# Side-chain swaps in a minibinder against a nitroreductase

The target was a nitroreductase from an unclassified Chloroflexota bacterium: MKDSPRFPFILWRAISRLNRWMLSRYGSKSKAANKVLVLTTIGRKSGQPRSTPLQYEEVEGVYYVASARGTKADWYRNLVACPKVNVQVGDKHFSAVANPITDSGQIADFLELRLMRHPRFMSAMLRLEGLPPRYSRIDLEKFAERLAVVALPQECN

The starting design was a 65-residue minibinder: MSSEEIVSIAKRILRLFWRSAYSGEDVKFDTEEAIKYLKKALNDHPEKLDDDFKDAIEDVLSQLE

This is the structural model for those sequences.
Amino acid sequence: MKDSPRFPFILWRAISRLNRWMLSRYGSKSKAANKVLVLTTIGRKSGQPRSTPLQYEEVEGVYYVASARGTKADWYRNLVACPKVNVQVGDKHFSAVANPITDSGQIADFLELRLMRHPRFMSAMLRLEGLPPRYSRIDLEKFAERLAVVALPQECN
Amino acid sequence: MSSEEIVSIAKRILRLFWRSAYSGEDVKFDTEEAIKYLKKALNDHPEKLDDDFKDAIEDVLSQLE
Repeated sequence: MKDSPRFPFILWRAISRLNRWMLSRYGSKSKAANKVLVLTTIGRKSGQPRSTPLQYEEVEGVYYVASARGTKADWYRNLVACPKVNVQVGDKHFSAVANPITDSGQIADFLELRLMRHPRFMSAMLRLEGLPPRYSRIDLEKFAERLAVVALPQECN
Repeated sequence: MSSEEIVSIAKRILRLFWRSAYSGEDVKFDTEEAIKYLKKALNDHPEKLDDDFKDAIEDVLSQLE
């Protein structure tokens, strides 16, 4: 274990930001796309649990997460290999069988949901990712091909 | 440093935050430096930012502070 002076604040701040988001998430500061859950997957090589903070949207009790790296994200590749995952949202913990969403139309629908819920933040982010200001639905679907979305339905108890 | 450079740095910080904090990537950046540039862009060069970028900067600042 090393207390490296170069990036002790980065690691500590990442952990602190995660805790702040999970504990103080109530509307005021996390209204934008900043709502975060903690997804725990099983490392496909190590077999060890790996926890990743991810933005989410909730629709009718189902949690959805996305990767800006598409299918290349380690957490995504882990859940493809072992779909049974654990989710922490606030003080709630549950198991889910992860359901990857591969259809670009459905991924574009997810992006439109985020745009509806967080219009200015998401508009800025999509423009930074290269969409023109007056993009078409076809443009959005083409952009969606670079993303990955995973549904995390809470298992019945 | 020019206004264009400051705004460009702020936009790069927004993109890094979006990709790292919410896609699980471990990205190295100095939080104090990020706050500094986001505030400089917002306070010193607001005419270079539309409302979407201003709101995004304010939202990220609320997360970093």

The site centred on a helical stretch of the target, where nonpolar F121, M122, A124, M125 and L128 lay among charged R120, R127 and E129. The binder's first helix laid L14 and W18 against this patch and paired R15 and R19 with target E129. Its third helix added F53, while D52 and the nearby loop residue D50 formed salt bridges with target R127.

All structures and outcomes here were computed predictions, not measurements. Each mutant was built from, and compared with, the best design so far, called the current lead. Swaps always refer to binder residues.

## 1. D59E

In the predictions, D59E appeared to boost binding. This third-helix residue rested against target F121 before and after, while binder I13 and F17 gained contacts with target F7 and L18. Glutamate keeps the charge and adds a methylene, which may have let the helix settle more comfortably. This mutant became the current lead.

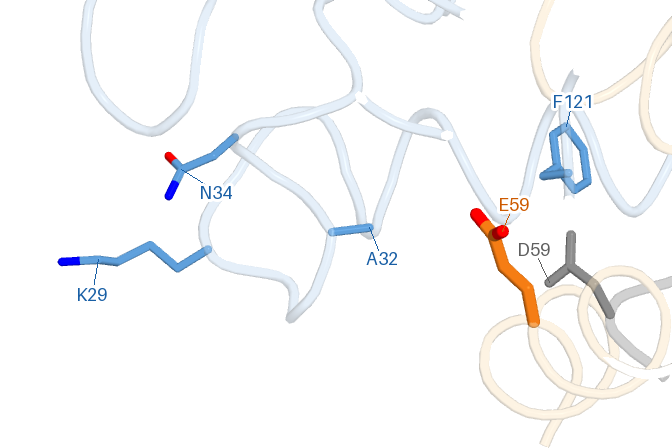
D59E, with the old side chain in gray, the new one in orange, and target K29, A32, N34 and F121 in blue. Each close-up shows one of several predicted models, with close polar atoms joined by dashes; a bond that most other predictions lack is treated as absent in the text.

## 2. F17W

The predicted binding verdict on F17W was steady. The larger first-helix ring touched target N34 instead of L18, the pose shifted, and binder I13 left target F7. Contacts seem to have been traded without net benefit, so the lead stayed unchanged.

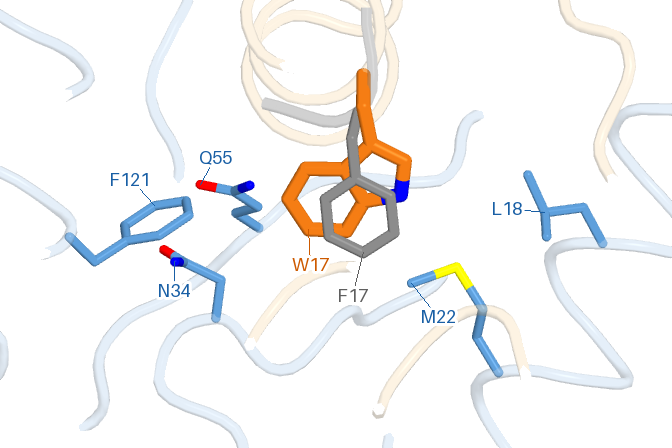
F17W among target L18, M22, N34, Q55 and F121.

## 3. E5D, R15A and R19M

Carrying E5D, R15A and R19M, the binder was predicted to attach far less firmly. Both first-helix arginines lost their salt bridges to target E129: A15 only grazed target L128, and M19 found no stable partner. Binder E5 had hardly touched the target, so the arginine swaps were the likelier cause.

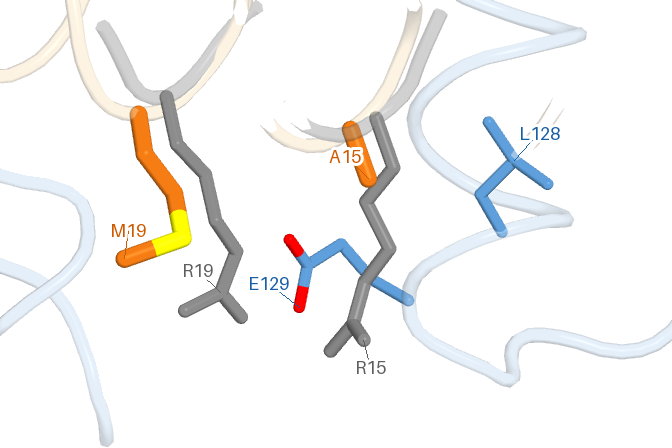
R15A and R19M beside target L128 and E129.

## 4. A56F

Against the current lead, A56F lost heavily on predicted binding. The third-helix alanine had just brushed target F121, A124 and M125. Phenylalanine reached target L128, but the binder shifted and its L14 lost both target M125 and L128. The ring probably did not fit: a lightly contacting alanine need not have spare room around it.

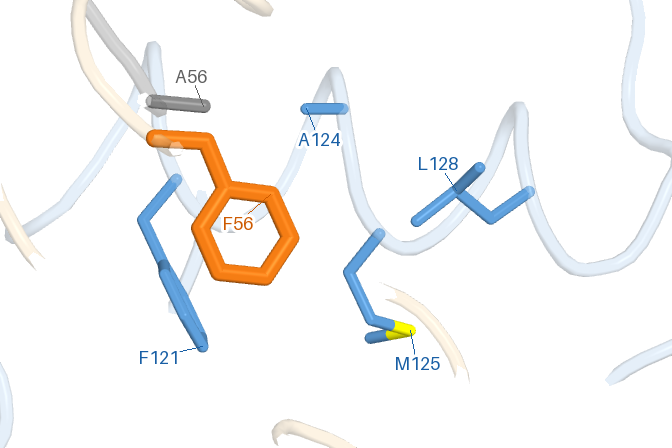
A56F with target F121, A124, M125 and L128.

## 5. S20E, F29Y and E59D

Once the binder acquired S20E, F29Y and E59D, the modelled complex was less stable. Binder loop residue F29 had made backbone hydrogen bonds with target L11, W12 and A14, along with nonpolar contacts, and binder S20 had touched target I15. In the shifted pose, neither replacement held a contact. D59 kept target F121 and added S30 and K31, apparently too little to compensate.

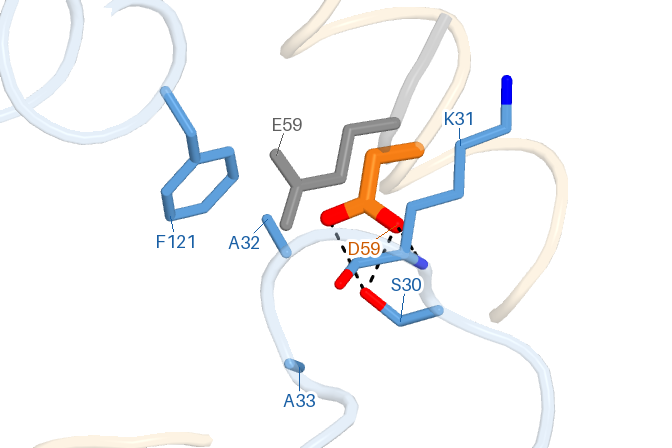
E59D near target S30, K31, A32, A33 and F121.

## 6. K28L

Think of K28L as a neutral swap for predicted binding. This loop position gave up backbone hydrogen bonds with target W12 and R13, kept I15 and added R17. Gains elsewhere, including a salt bridge from binder E59 to target K35, may have balanced the loss. The swap was not kept.

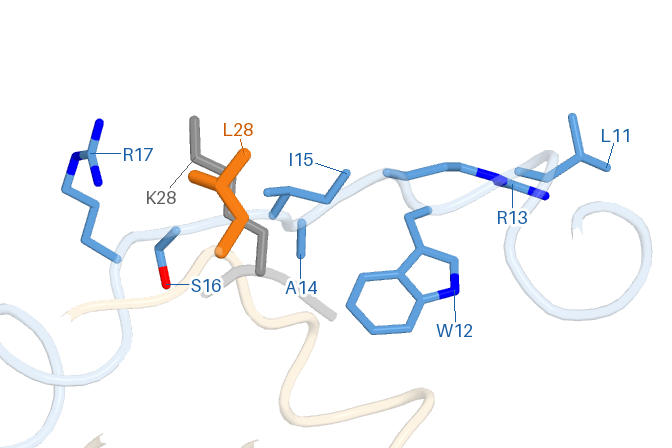
K28L alongside target residues L11 to R17.

## 7. D51E, D52N and L64Y

As modelled, D51E, D52N and L64Y appeared to compromise binding severely. The binder could not be placed reliably, leaving its new contacts unknown. Binder D52 had hydrogen-bonded to target S123 and paired with R127, and neutral asparagine cannot make that salt bridge. This was a plausible cause, though the other two third-helix swaps could have contributed.

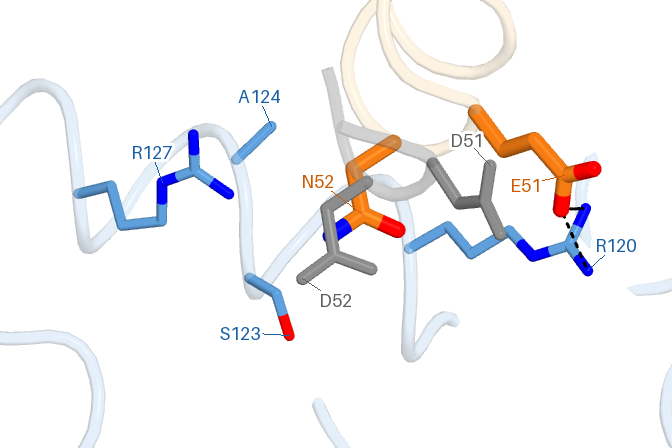
D51E and D52N with target R120, S123, A124 and R127.

## 8. W18N, Y22K and S23G

The computed verdict on W18N, Y22K and S23G was that binding worsened. Binder N18 kept target M125 but lost M122 and the hydrogen bond to E129. K22 lacked the tyrosine's packing against target Q55 and F121, and G23 lost target A68. The pose moved, plausibly because the first helix had shed so much aromatic surface.

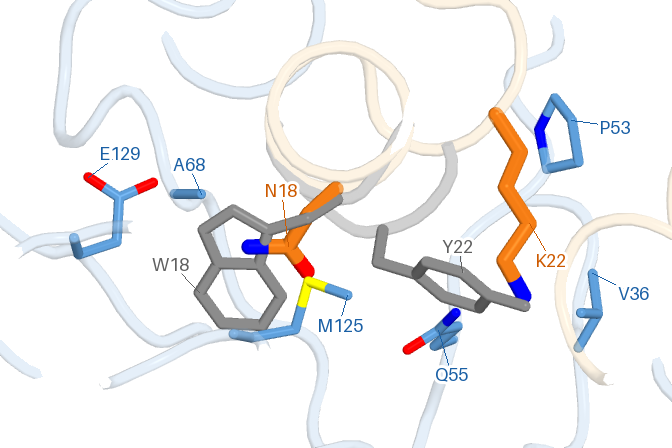
W18N and Y22K, with the old binder laid onto the new pose, near target P53, Q55, M125 and E129.

## 9. L14M, D30E and D51R

With L14M, D30E and D51R, the binder was expected to attach less firmly. M14 held target M125 but lost L128, and R51 put a positive charge close to target R120. Binder loop position 30 lost only faint contacts. Poorer packing and charge repulsion could each have mattered.

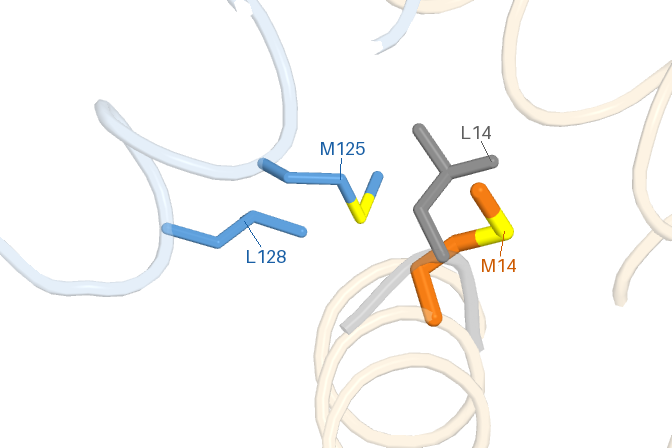
L14M beside target M125 and L128.

## 10. L14F, R15D and S20N

Set against the current lead, L14F, R15D and S20N lost badly on predicted binding, and no dependable pose emerged. Aspartate replaced an arginine that had paired with target E129, inviting repulsion, while phenylalanine may have crowded target M125 and L128. Neither effect could be separated from S20N.

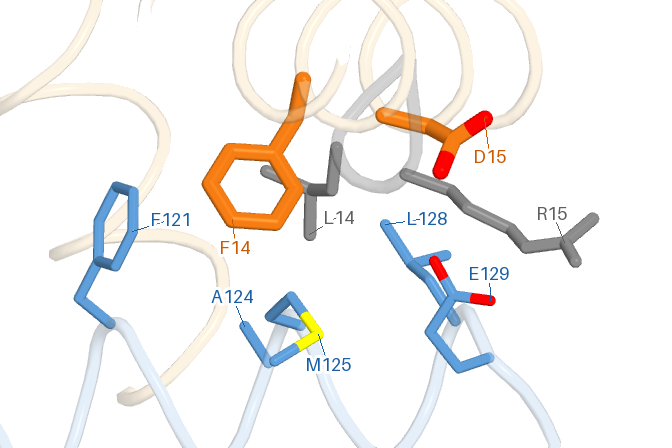
L14F and R15D with target F121, A124, M125, L128 and E129.

## 11. Y22E, K28E and A56E

When the binder took on Y22E, K28E and A56E, the complex was predicted to be far less stable. Its geometry was too uncertain to read. The swaps removed the ring lying against target Q55 and F121, reversed a loop charge, and introduced an acid facing the nonpolar patch, where shedding water would probably be costly.

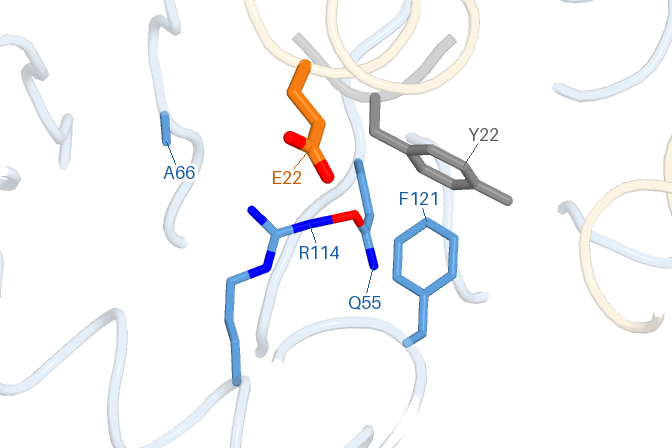
Y22E, with the mutant laid onto the earlier design's pose, near target Q55, A66, R114 and F121.

## 12. R15L

Think of R15L as an upgrade to predicted binding. Leucine surrendered the salt bridge to target E129 but packed against both L128 and E129, suggesting that nonpolar coverage was worth more here than charge. Binder D26 and E59 also gained salt bridges to target R17 and K35. R15L joined D59E in the current lead.

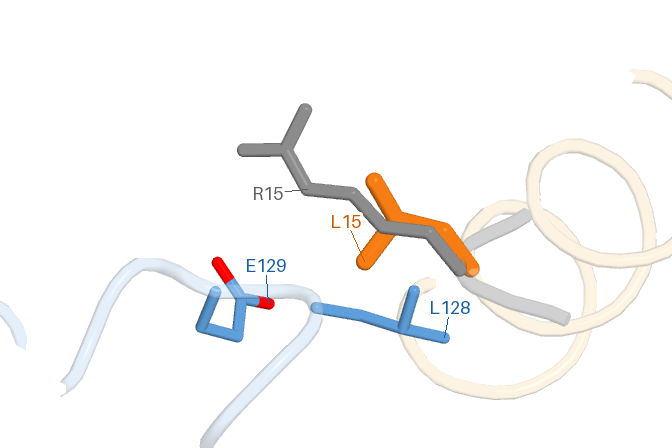
R15L beside target L128 and E129.

## 13. D26G, F29R and D52E

By the calculations, D26G, F29R and D52E appeared to compromise binding greatly. The binder's loop lost D26's salt bridge to target R17 and F29's contacts with target S16 and L18, and the pose changed. E52 still paired with target R127 but no longer hydrogen-bonded to S123. Either region could have been responsible.

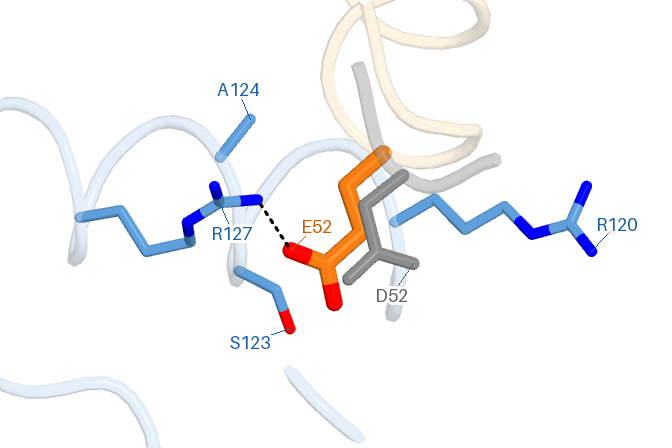
D52E with target R120, S123, A124 and R127.

## 14. W18Y, D50L and F53W

For W18Y, D50L and F53W, the predicted binding verdict was much worse. Y18 kept its packing but lost the hydrogen bond to target E129. L50 could not form a salt bridge with target R127, and W53 also lost touch with that arginine. Binder L14 left target L128, perhaps displaced by the bulkier W53.

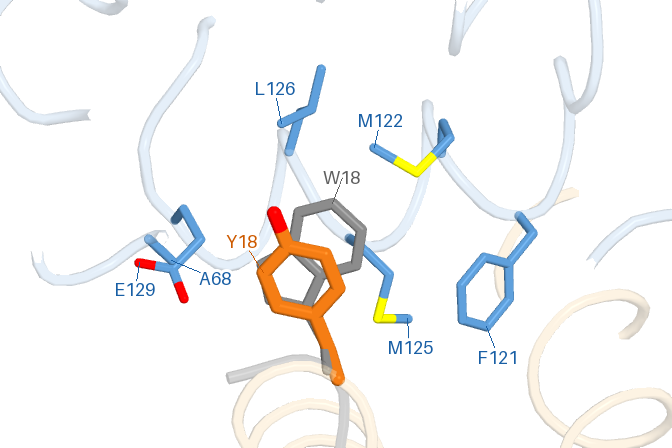
W18Y among target A68, F121, M122, M125 and E129.

## 15. D52L

Carrying D52L, the binder was predicted to hold on less firmly. Leucine still lay against target R120 and S123, but the hydrogen bond to S123 and salt bridge to R127 were gone. As a lone swap, it gave the clearest sign that aspartate's polar chemistry mattered here.

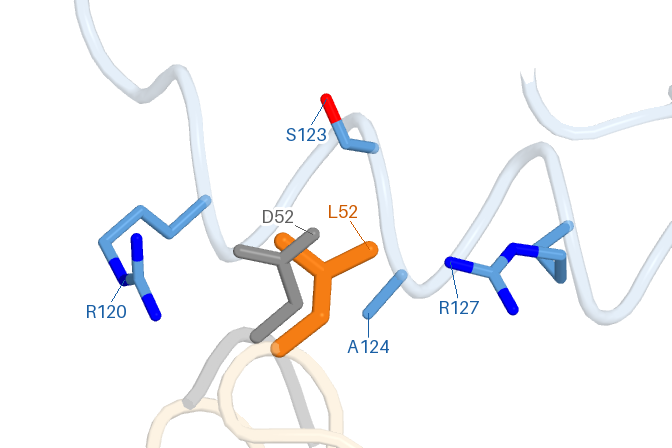
D52L near target R120, S123, A124 and R127.

## 16. D51E

Against the current lead, D51E roughly tied on predicted binding. The longer acid turned a glancing contact with target R120 into a salt bridge, while binder I13, A21 and K28 lost packing elsewhere. Those losses may have cancelled the gain, and the swap was not kept.

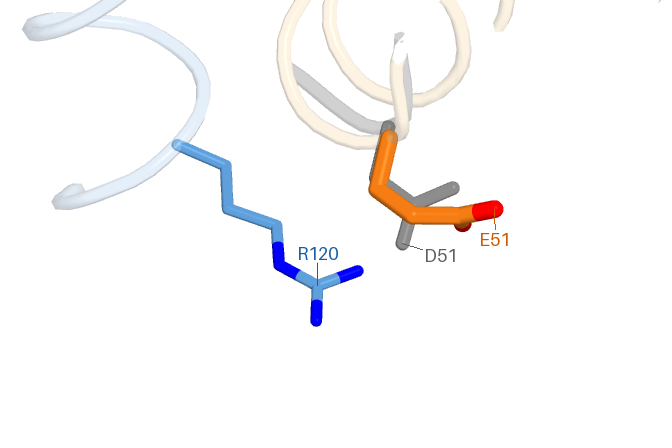
D51E beside target R120.

## 17. F17W, W18F and D55E

With F17W, W18F and D55E in the binder, the modelled complex became more stable. The pose shifted, and W17 and F18 both reached target F121. F18 kept target M122, M125 and E129 despite losing the hydrogen bond, while E55 touched target R120 without the former salt bridge. Binder S23 gained a hydrogen bond to the backbone of target A68.

Aromatic packing around target F121 was a plausible explanation, but no single swap could take credit, and F17W alone had tied with an earlier lead. All three entered the current lead.

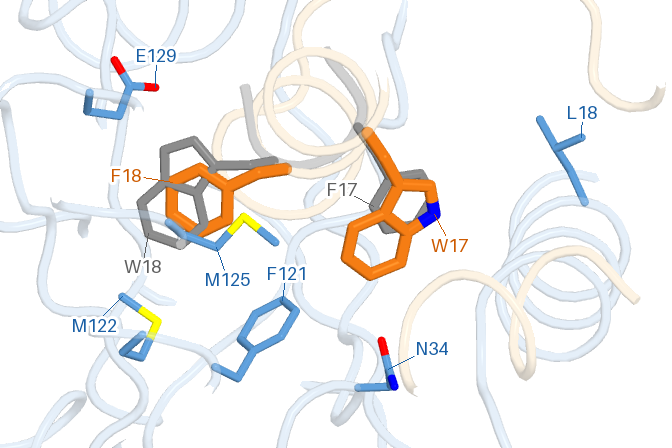
F17W and W18F among target L18, N34, F121, M122, M125 and E129.

## 18. Y22N

Think of Y22N as a downgrade to predicted binding. Tyrosine had lain against target Q55, R114 and F121 and hydrogen-bonded to the backbone of A33. Asparagine instead made a backbone hydrogen bond with target A68 in an altered pose, and was probably too short to span the same surface.

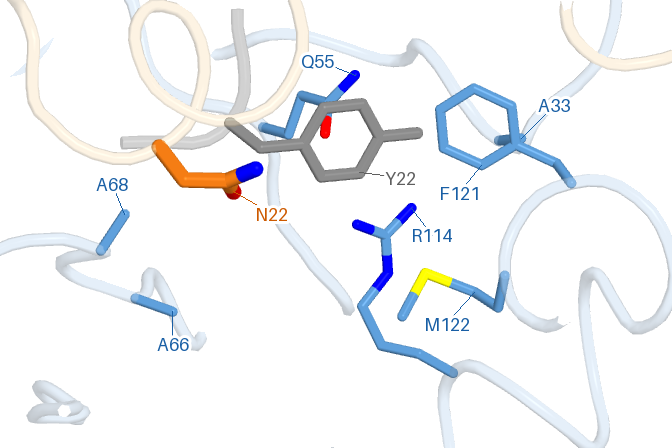
Y22N with target A33, Q55, A68, R114 and F121.

## 19. D52Y, A56V and E59F

In the predictions, D52Y, A56V and E59F appeared to compromise binding sharply, leaving no trustworthy pose. The third helix lost an acid that had paired with target R127 and gained bulk at two positions facing target F121. Both lost charge pairing and crowding would fit the earlier single swaps.

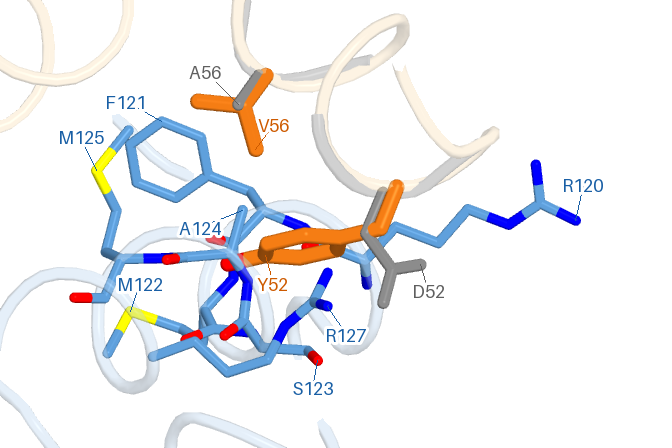
D52Y and A56V, with the mutant laid onto the earlier design's pose, near target R120, F121, S123, A124 and R127.

## The best design and what the target wants

Mutant 17, carrying R15L, F17W, W18F, D55E and D59E, ranked highest, far above the start in predicted binding and with a confidently modelled interface.

Its sequence was: MSSEEIVSIAKRILLLWFRSAYSGEDVKFDTEEAIKYLKKALNDHPEKLDDDFKEAIEEVLSQLE

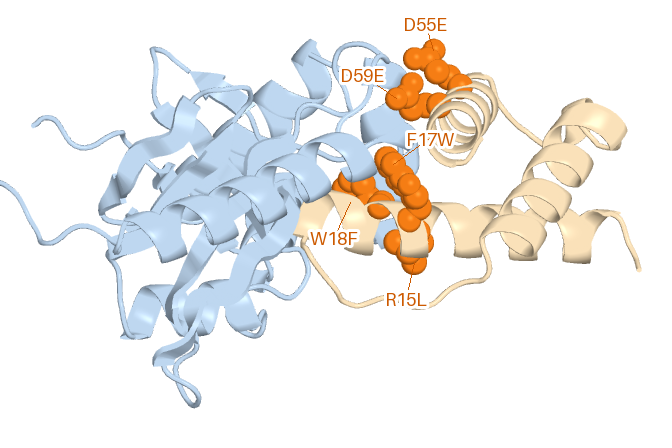
The final complex, with the target in pale blue, the binder in pale orange, and side chains that differ from the start as orange spheres.

The predictions favored nonpolar coverage of target F121, M122, M125 and L128. On the binder, that meant leucines at 14 and 15, the aromatic pair W17 and F18, and F53, with Y22 reaching from the patch toward target Q55. At binder position 59, also beside target F121, glutamate was preferred to aspartate.

Around that core, the favored design matched charges: binder R19 with target E129, D50 and D52 with target R127, and an acid at 51 with target R120. Of these, D52 had the most direct support, while R19 and D50 were changed only in combinations.

The predictions argued against enlarging binder A56, shortening Y22 or removing the charge of D52. Less directly, they warned against acids facing target E129 or the nonpolar patch, and against a positive charge beside target R120.